The binder covers a surface built mainly from the target's C-terminal helix, with neighboring loops along its edge. Aromatic and small nonpolar side chains lie there among charged ones. The target is a Bet v I/Major latex protein domain-containing protein from Lithospermum erythrorhizon, and the sequence shown may be just one domain of it.

Target sequence: MAIIVQDLEFRSSISQSRWFSAHILDGDNLLPKIVPEIIKDVEILEGDGGPGTIKLIHFAEDNQLKNIKHRVDKLDEDSYEYSYSIIEGDALMDVLKVISCDIKIVPSAVDGGSIFKMSNKYHTKGDAQLKEEDINFGKEYTLAICKAIEAYL

The starting design is a 68-residue minibinder with two helices: DRRERLEALLDFYDKFEERYNYYKSNPGSGNRRFVHQYGKLLEVVLAIIERMKEEIRRDDDDRRRRRR

Predicted complex (target, then binder):
């Protein structure tokens, strides 16, 4: 069993509070609107949005992935932190137990903007191997969503 | 600046297009899914680019009308 860590950052001129409100607090409604090419909708199966909430993300019909299930692990509006785990779905590729994701949005010192910081931890099953290309795609997928959020705001 | 954001988006598009073309030209087992996956990212980025081009065109037209 191994844990593979992939970190990424996205800098923008959007303030910490605006980004968090849009992406994290309203993301379930926002993302299907701004990236309908990949996200069809988000269904809340259990919970109120805080820790323990279970979400089912439905991907667009012509996507190779059908859906994934998220569990919210942390939501801290005071520190602008959000953590979730991908616990079921095709993104686990039969090689992963879980993907745990930690997000923090910090102010940028330069322009009143912010830096979106994300740490993804890929937990492999037994001796299963995770391809570097799949990790790279996951990073670029996230950056494309960040670009869509930046353009919207 | 909207033009600077557009240039950054075009660079992003070019990177995804390069990866898309690589996997399309190398269709060995396992690569076909990346053709679809990068194809979807290209669709997302292209939609953003088209909106931004329209915004820039409207701003330019408005400036020309005010200066006449």
């Amino acid at each position: 069993m191994a844990i593979i860590v992939q970190d990424l950052e996205f800098r923008s001129s959007i303030s910490q509070s605006r980004w968090f409100s849009a992406h994290i607090l309203d993301g379930d409604n926002l993302l299907p609107k701004i990236v309908p090419e990949i996200i069809k909708d988000v269904e809340i199966l259990e919970g109120d949005g805080g820790p323990g909430t279970i979400k089912l993300i439905h991907f667009a019909e012509d996507n190779q992935l059908k859906n994934i299930k998220h569990r919210v692990d942390k939501l801290d509006e005071d520190s602008y932190e959000y953590s979730y785990s991908i616990i079921e779905g095709d993104a686990l590729m039969d090689v992963l137990k879980v993907i745990s994701c930690d997000i923090k949005i910090v102010p940028s010192a330069v322009d009143g903007g912010s830096i979106f910081k994300m740490s993804n931890k890929y937990h492999t099953k037994g001796d299963a191997q995770l391809k570097e290309e799949d990790i790279n795609f996951g990073k670029e997928y996230t950056l494309a969503i960040c670009k869509a959020i930046e353009a919207y705001l | 600046d909207r033009r600077e954001r557009l240039e950054a988006l075009l660079d992003f598009y070019d990177k995804f297009e390069e990866r898309y073309n690589y996997y399309k030209s190398n269709p060995g087992s396992g690569n076909r899914r990346f053709v679809h996956q990068y194809g979807k990212l290209l669709e997302v980025v292209l939609a953003i680019i088209e909106r931004m081009k329209e915004e820039i065109r409207r701003d330019d037209d408005d400036r020309r009308r005010r200066r006449r």

At the outset, the binder's first helix lies along target Glu140, Leu143, Ala144 and Lys147. Its second helix runs from target Glu133 and Asp134, past Phe137 and Tyr141, to Ala148, and also reaches the loops carrying Val35, Glu37, Ile38, Asp62 and Gln64.

All structures and shifts in binding described here come from calculation, not experiment. Each variant makes one change to the binder and is compared with the running best, which begins as the starting design.

## Variant 1: Arg51Ile

Arg51Ile is predicted to weaken binding severely. Binder Arg51, in the second helix, has no lasting contact with the target, yet with isoleucine there the binder cannot be placed reliably. The contacts do not explain the loss, and the starting design remains the running best.

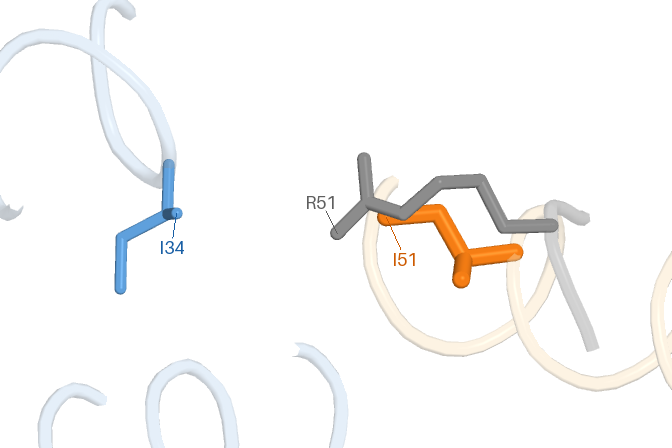
Arg51Ile near target Ile34, with the old side chain in gray, the new one in orange and the target in blue. Each close-up shows one of several predicted models, with close polar atoms joined by dashes; the text follows the consensus of the predictions, so the two can differ.

## Variant 2: Phe34His

Phe34His is strongly disfavored by the calculation. Binder Phe34, early in the second helix, rests against target Glu133 and Asp134. Histidine keeps a ring but is smaller and more polar, and the binder's position becomes uncertain. This suggests that the site prefers a nonpolar side chain despite its acidic neighbors.

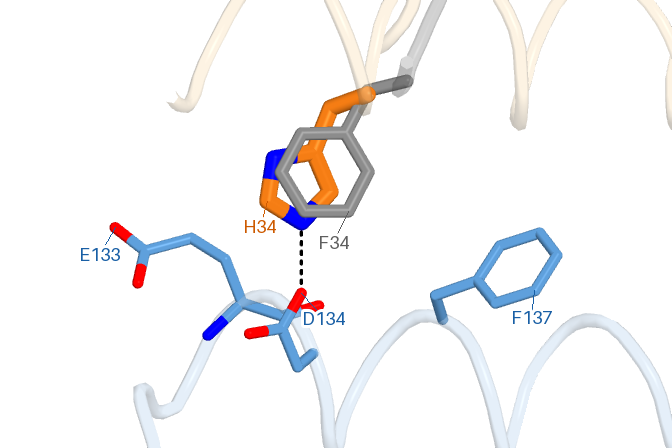
Phe34His with target Glu133, Asp134 and Phe137.

## Variant 3: Gln37Gly

Gln37Gly is predicted to strengthen binding. Binder Gln37, in the second helix, leans on target Phe137, whereas glycine only grazes it. Binder Phe34 now gains contact with that ring. Glycine usually costs helix stability, but removing the polar side chain may let a better nonpolar partner reach Phe137. This variant becomes the running best.

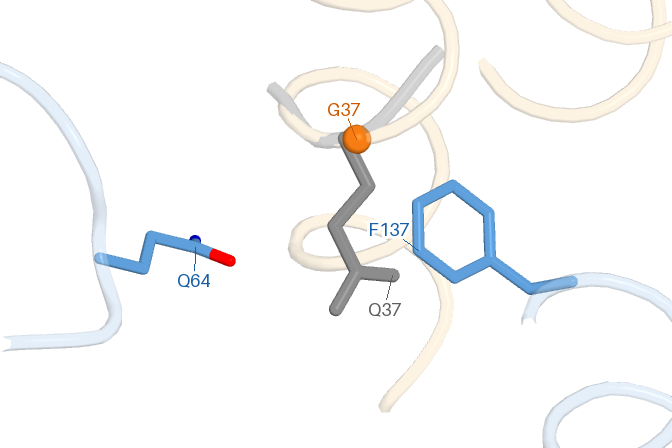
Gln37Gly with target Gln64 and Phe137.

## Variant 4: Arg51Ile

Arg51Ile, now made alongside Gly37, is expected to hurt binding badly. The isoleucine brushes target Ala151, while the binder's first helix suffers: Arg5 loses a hydrogen bond it makes to target Ser13 in the running best, and Phe16 leaves target Ala144. A shift in how the binder sits could be responsible. The change is dropped.

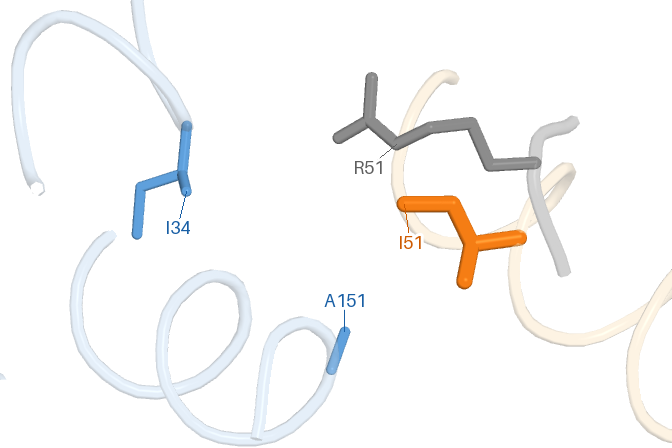
Arg51Ile with target Ile34 and Ala151.

## Variant 5: Arg33Asn

Arg33Asn is predicted to diminish binding. Binder Arg33, in the second helix, forms a salt bridge with target Asp134 but also lies near the positive charge of target Lys131. The shorter, neutral asparagine keeps no regular contact with the target. The attraction seems to be worth more than the repulsion costs, and Arg33 stays.

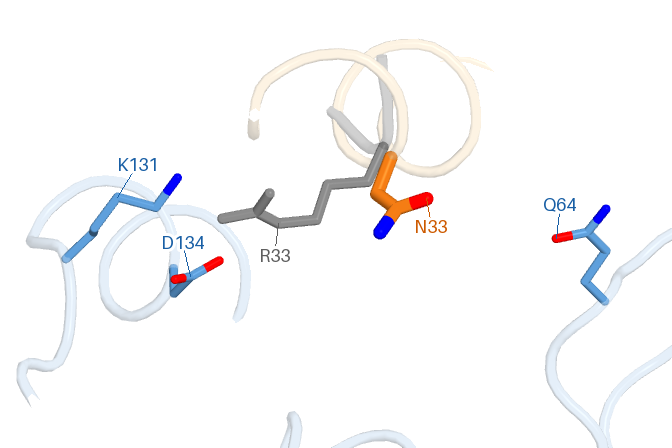
Arg33Asn with target Gln64, Lys131 and Asp134.

## Variant 6: Phe34Leu

With Phe34Leu, predicted binding is about the same. Leucine preserves the contacts with target Glu133 and Phe137 but gives up Asp134, and binder Arg33 is no longer close to target Lys131. A fairly large aliphatic side chain can apparently stand in for the ring. With no clear gain, the running best keeps Phe34.

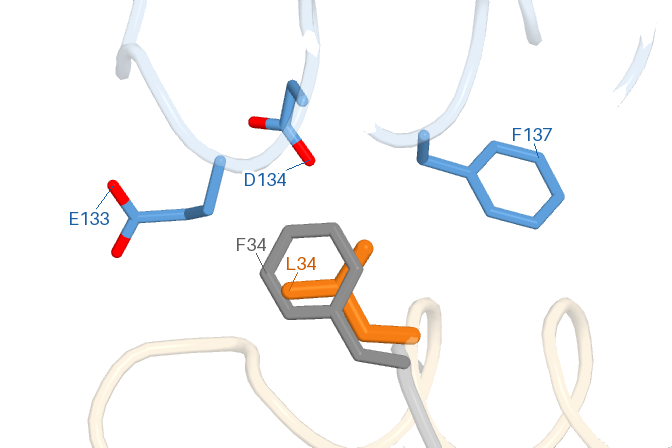
Phe34Leu with target Glu133, Asp134 and Phe137.

## Variant 7: Phe16Ser

The calculation disfavors Phe16Ser. Binder Phe16, in the first helix, covers target Glu140 and Ala144, while serine just skims Glu140. Binder Leu41 gains contact with target Ala144 but loses Phe137, and binder Arg5 loses its hydrogen bond to target Ser13. The large ring probably fills space above the small alanine and keeps its neighbors in position, so it is retained here.

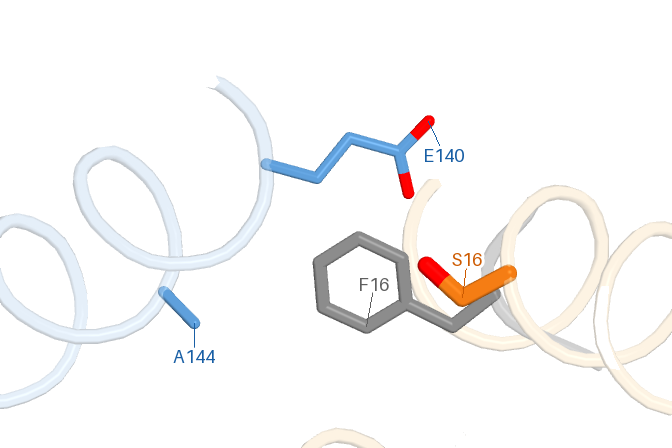
Phe16Ser with target Glu140 and Ala144.

## Variant 8: Arg67Asp

Arg67Asp is expected neither to help nor to hurt. The position lies at the far end of the binder's second helix, where neither side chain engages the target. That probably explains why even a charge reversal passes unnoticed. The running best stands.

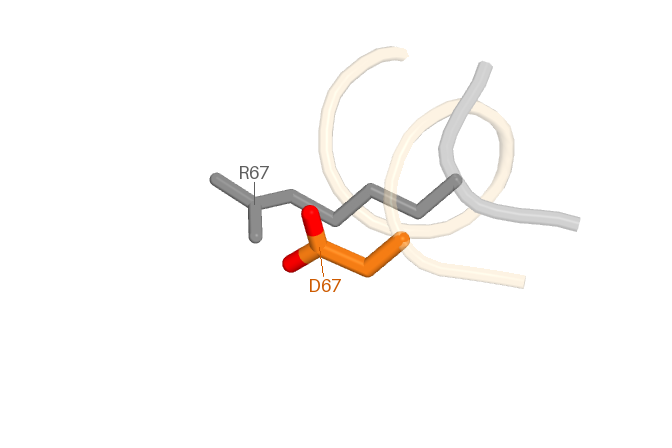
Arg67Asp, with the old binder laid onto the new pose and no target residue near enough to draw.

## Variant 9: Phe34Val

Phe34Val is predicted to cause a large drop in binding. Valine makes only glancing contact with target Glu133, Asp134 and Phe137, all of which phenylalanine sits against. Binder Arg33 again moves away from target Lys131, as it does with leucine, so that is unlikely to be the cause. Taken together, histidine, leucine and valine suggest that position 34 needs both nonpolar character and reach. Phe34 remains.

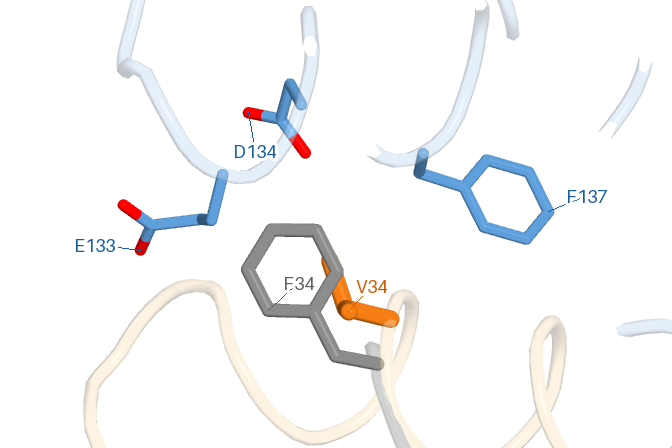
Phe34Val with target Glu133, Asp134 and Phe137.

## Variant 10: Ala8Ser

Ala8Ser is favored by the calculation. Binder Ala8, in the first helix, makes only faint contact with target Lys147. Serine adds a hydroxyl that hydrogen-bonds to the lysine, and further along the helix binder Lys15 settles against target Glu140. The gain plausibly comes from giving the lysine a polar partner with little added bulk. The running best now carries Ala8Ser + Gln37Gly.

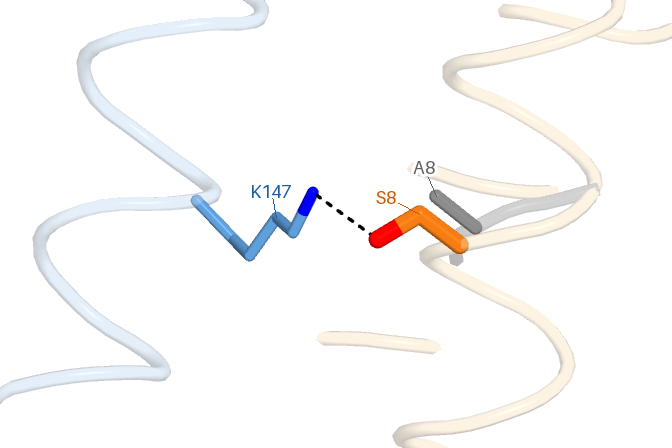
Ala8Ser with target Lys147.

## Variant 11: Phe34Leu

Phe34Leu, repeated with Ser8 present, leaves predicted binding essentially level. Leucine again holds target Glu133 and Phe137 without Asp134, and binder Arg33 draws away from target Lys131. This time the backbone of binder Ser29 also hydrogen-bonds to Lys131, with no net benefit. Leucine again looks like an adequate substitute, but it is not adopted.

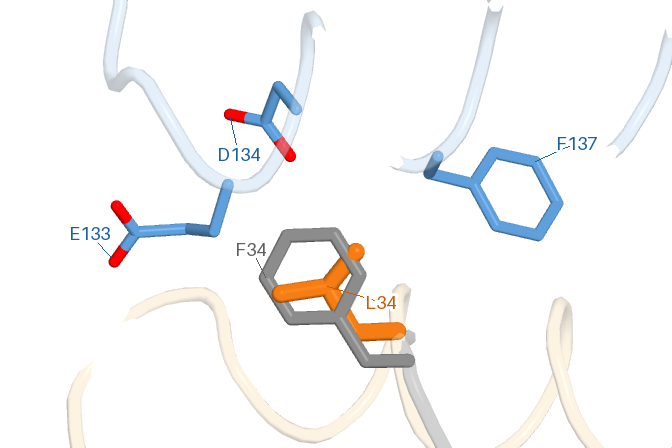
Phe34Leu in the Ser8 design, with target Glu133, Asp134 and Phe137.

## Variant 12: Tyr23Phe

Tyr23Phe makes no appreciable difference to predicted binding. Binder Tyr23, late in the first helix, is only marginally in contact with target Glu133. Without the hydroxyl, the ring lies more fully against that residue. Closer contact with a charged side chain at the rim seems to be worth little, and Tyr23 is kept.

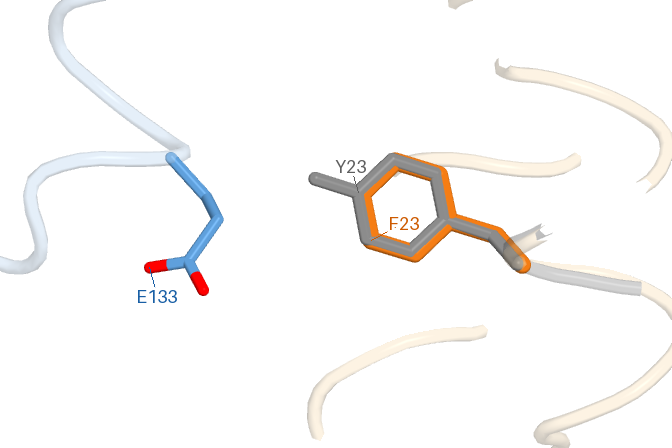
Tyr23Phe with target Glu133.

## Variant 13: Lys15Leu

The calculation is roughly indifferent to Lys15Leu. In the running best, Lys15 of the binder's first helix lies against target Glu140 and forms a salt bridge with it. Leucine keeps the packing but not the charge pairing, and binder Leu41 loses touch with Glu140. The bridge may be dispensable because binder Arg19 also pairs with this glutamate. The change is not carried forward.

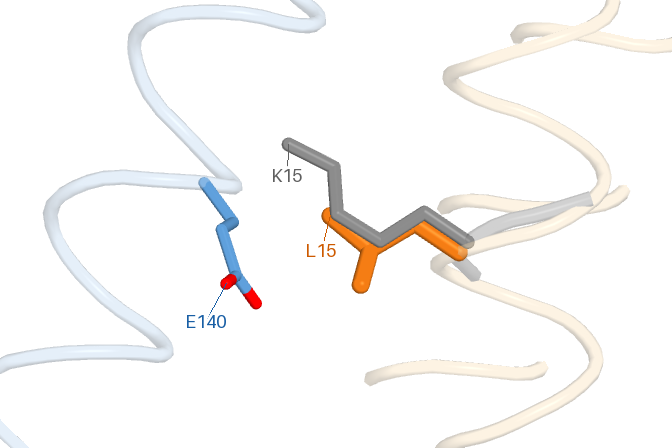
Lys15Leu with target Glu140.

## Variant 14: Val44His

Val44His is predicted to diminish binding sharply. Binder Val44, in the second helix, sits against target Val35 and Glu37. Histidine touches Val35, Ile38, Ala144 and Ala148, and hydrogen-bonds to Glu37 and the backbone of Ala144, while binder Leu41 loses target Glu140. A longer list of contacts need not mean a better fit: a bulky polar ring may be crowding a largely nonpolar recess. Val44 stays.

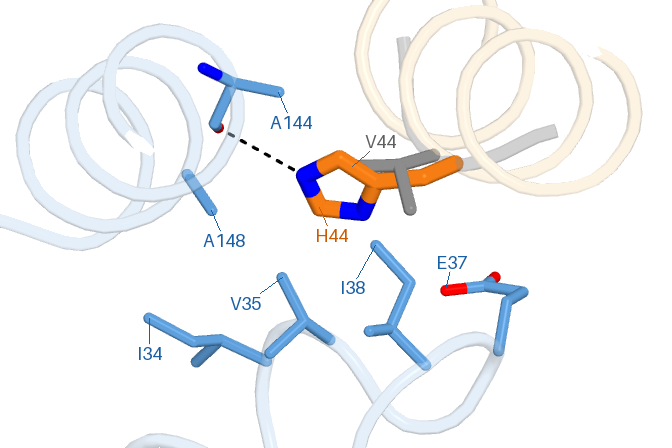
Val44His with target Ile34, Val35, Glu37, Ile38, Ala144 and Ala148.

## Variant 15: Arg67Asp

Arg67Asp, tried with Ser8 in place, is again expected to have little effect. Both arginine and aspartate stay clear of the target at this end of the binder, consistent with a position outside the interface. The running best is unchanged.

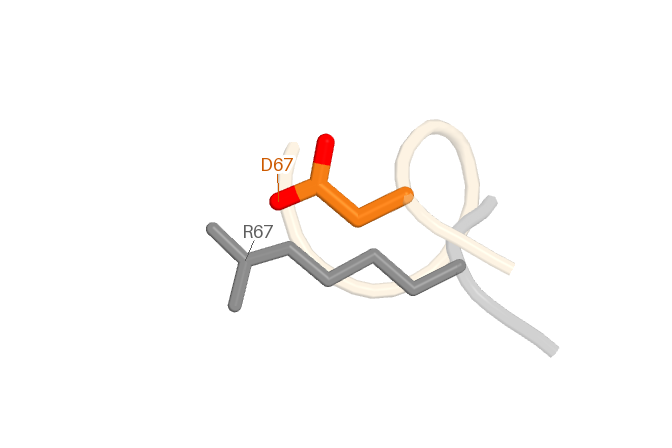
Arg67Asp, with no target residue close enough to show.

## Variant 16: Arg5Ile

Predicted binding holds steady with Arg5Ile. Binder Arg5, near the start of the first helix, hydrogen-bonds to target Ser13 and lies against Glu150. Isoleucine gives up the bond, keeps Glu150 and adds Ala151, while binder Phe12 gains target Ala144. New nonpolar contact may offset the lost polar one. Arg5 remains in the running best.

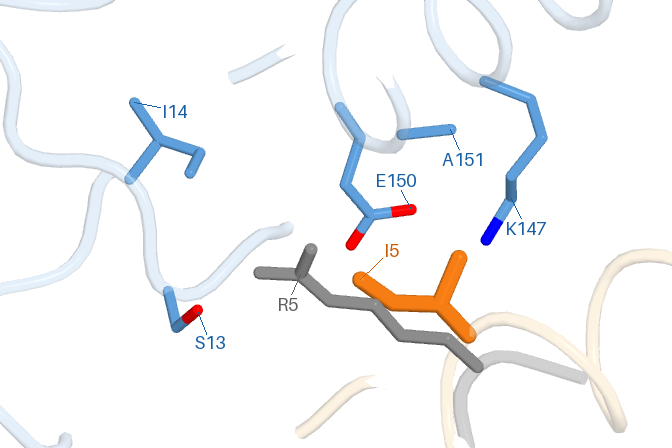
Arg5Ile with target Ser13, Ile14, Lys147, Glu150 and Ala151.

## Variant 17: Gly37His

Gly37His is expected to hurt binding greatly. Where glycine hardly meets target Phe137, histidine presses against Phe137 and Tyr141 and hydrogen-bonds to the tyrosine. Binder His36 also reaches target Asn63. However, binder Lys15, Phe16 and Phe34 lose their packing against target Glu140, Ala144 and Asp134, respectively. Since glutamine also fares worse than glycine, a sizable side chain here may keep the binder from seating fully. Gly37 is retained.

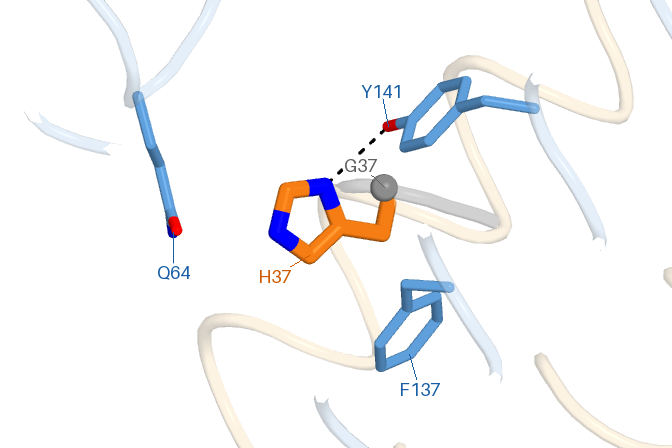
Gly37His with target Gln64, Phe137 and Tyr141.

## Variant 18: Ser29Ala

Ser29Ala neither boosts nor diminishes predicted binding to any clear degree. Binder Ser29, in the loop between the helices, has no persistent target contact in the running best. With alanine, its backbone hydrogen-bonds to target Lys131. Binder His36 also meets target Asn63 and hydrogen-bonds to the backbones of Asp62 and Gln64. These peripheral bonds may do little more than replace bonds to water, and the change is set aside.

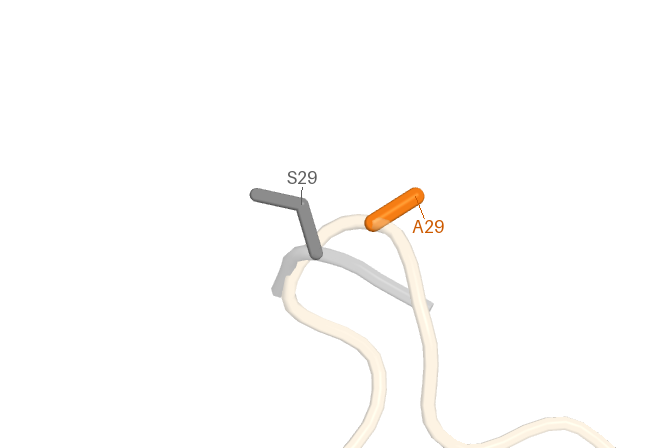
Ser29Ala, with no target residue within drawing range.

## Variant 19: Tyr38Ser

The calculation heavily disfavors Tyr38Ser. Binder Tyr38, in the second helix, lies across target Phe137 and Glu140. With serine, no dependable placement of the binder emerges, so the new contacts cannot be read. Serine keeps a hydroxyl but lacks the ring and its reach, which suggests that the bulk of tyrosine helps anchor the interface. Tyr38 stays.

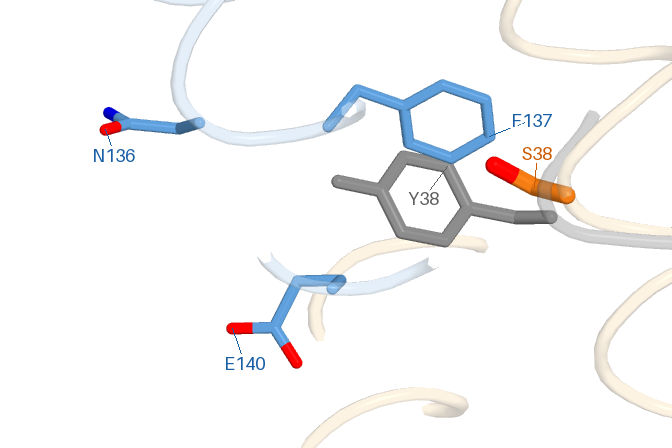
Tyr38Ser with target Asn136, Phe137 and Glu140.

## What this target wants from a binder

The best design overall is Ala8Ser + Gln37Gly. It is predicted to bind far more strongly than the starting design, and its interface is modelled with confidence.

Final sequence: DRRERLESLLDFYDKFEERYNYYKSNPGSGNRRFVHGYGKLLEVVLAIIERMKEEIRRDDDDRRRRRR

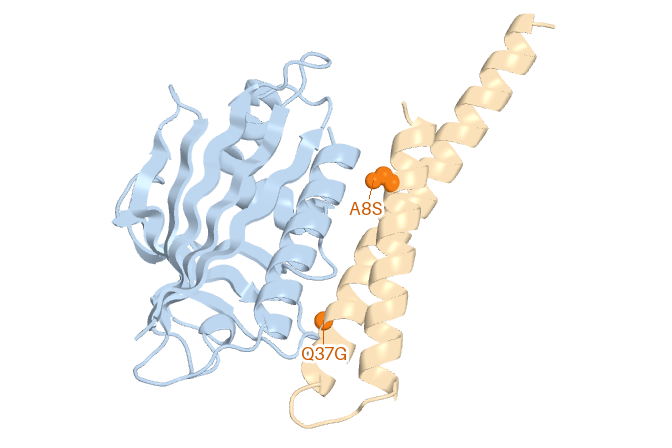
The final complex, with the target in pale blue, the binder in pale orange and the side chains that differ from the start as orange spheres.

The predictions favor large side chains against the target's helix: phenylalanine or leucine at binder position 34 and tyrosine at 38, both meeting target Phe137, and phenylalanine at 16 over target Glu140 and Ala144. Binder Leu9, Phe12, Leu41 and Ile48 extend this nonpolar face, though no variant tests them. Beside the large residues, the predictions favor leaving room, with glycine at binder position 37 and compact valine at 44.

Among polar contacts, the calculation favors binder Ser8 hydrogen-bonding to target Lys147 and binder Arg33 pairing with target Asp134. It also prefers arginine to isoleucine at binder position 51, for reasons the contacts leave unclear. Binder positions 5, 15, 23, 29 and 67 tolerate the substitutions tried.

The predictions argue against shrinking binder residues 16, 34 or 38 to the small side chains tested, and against histidine at 34, 37 or 44. At the last two positions, new hydrogen bonds come with lost packing elsewhere and much weaker predicted binding, so an added contact is best judged by what happens to the rest of the interface.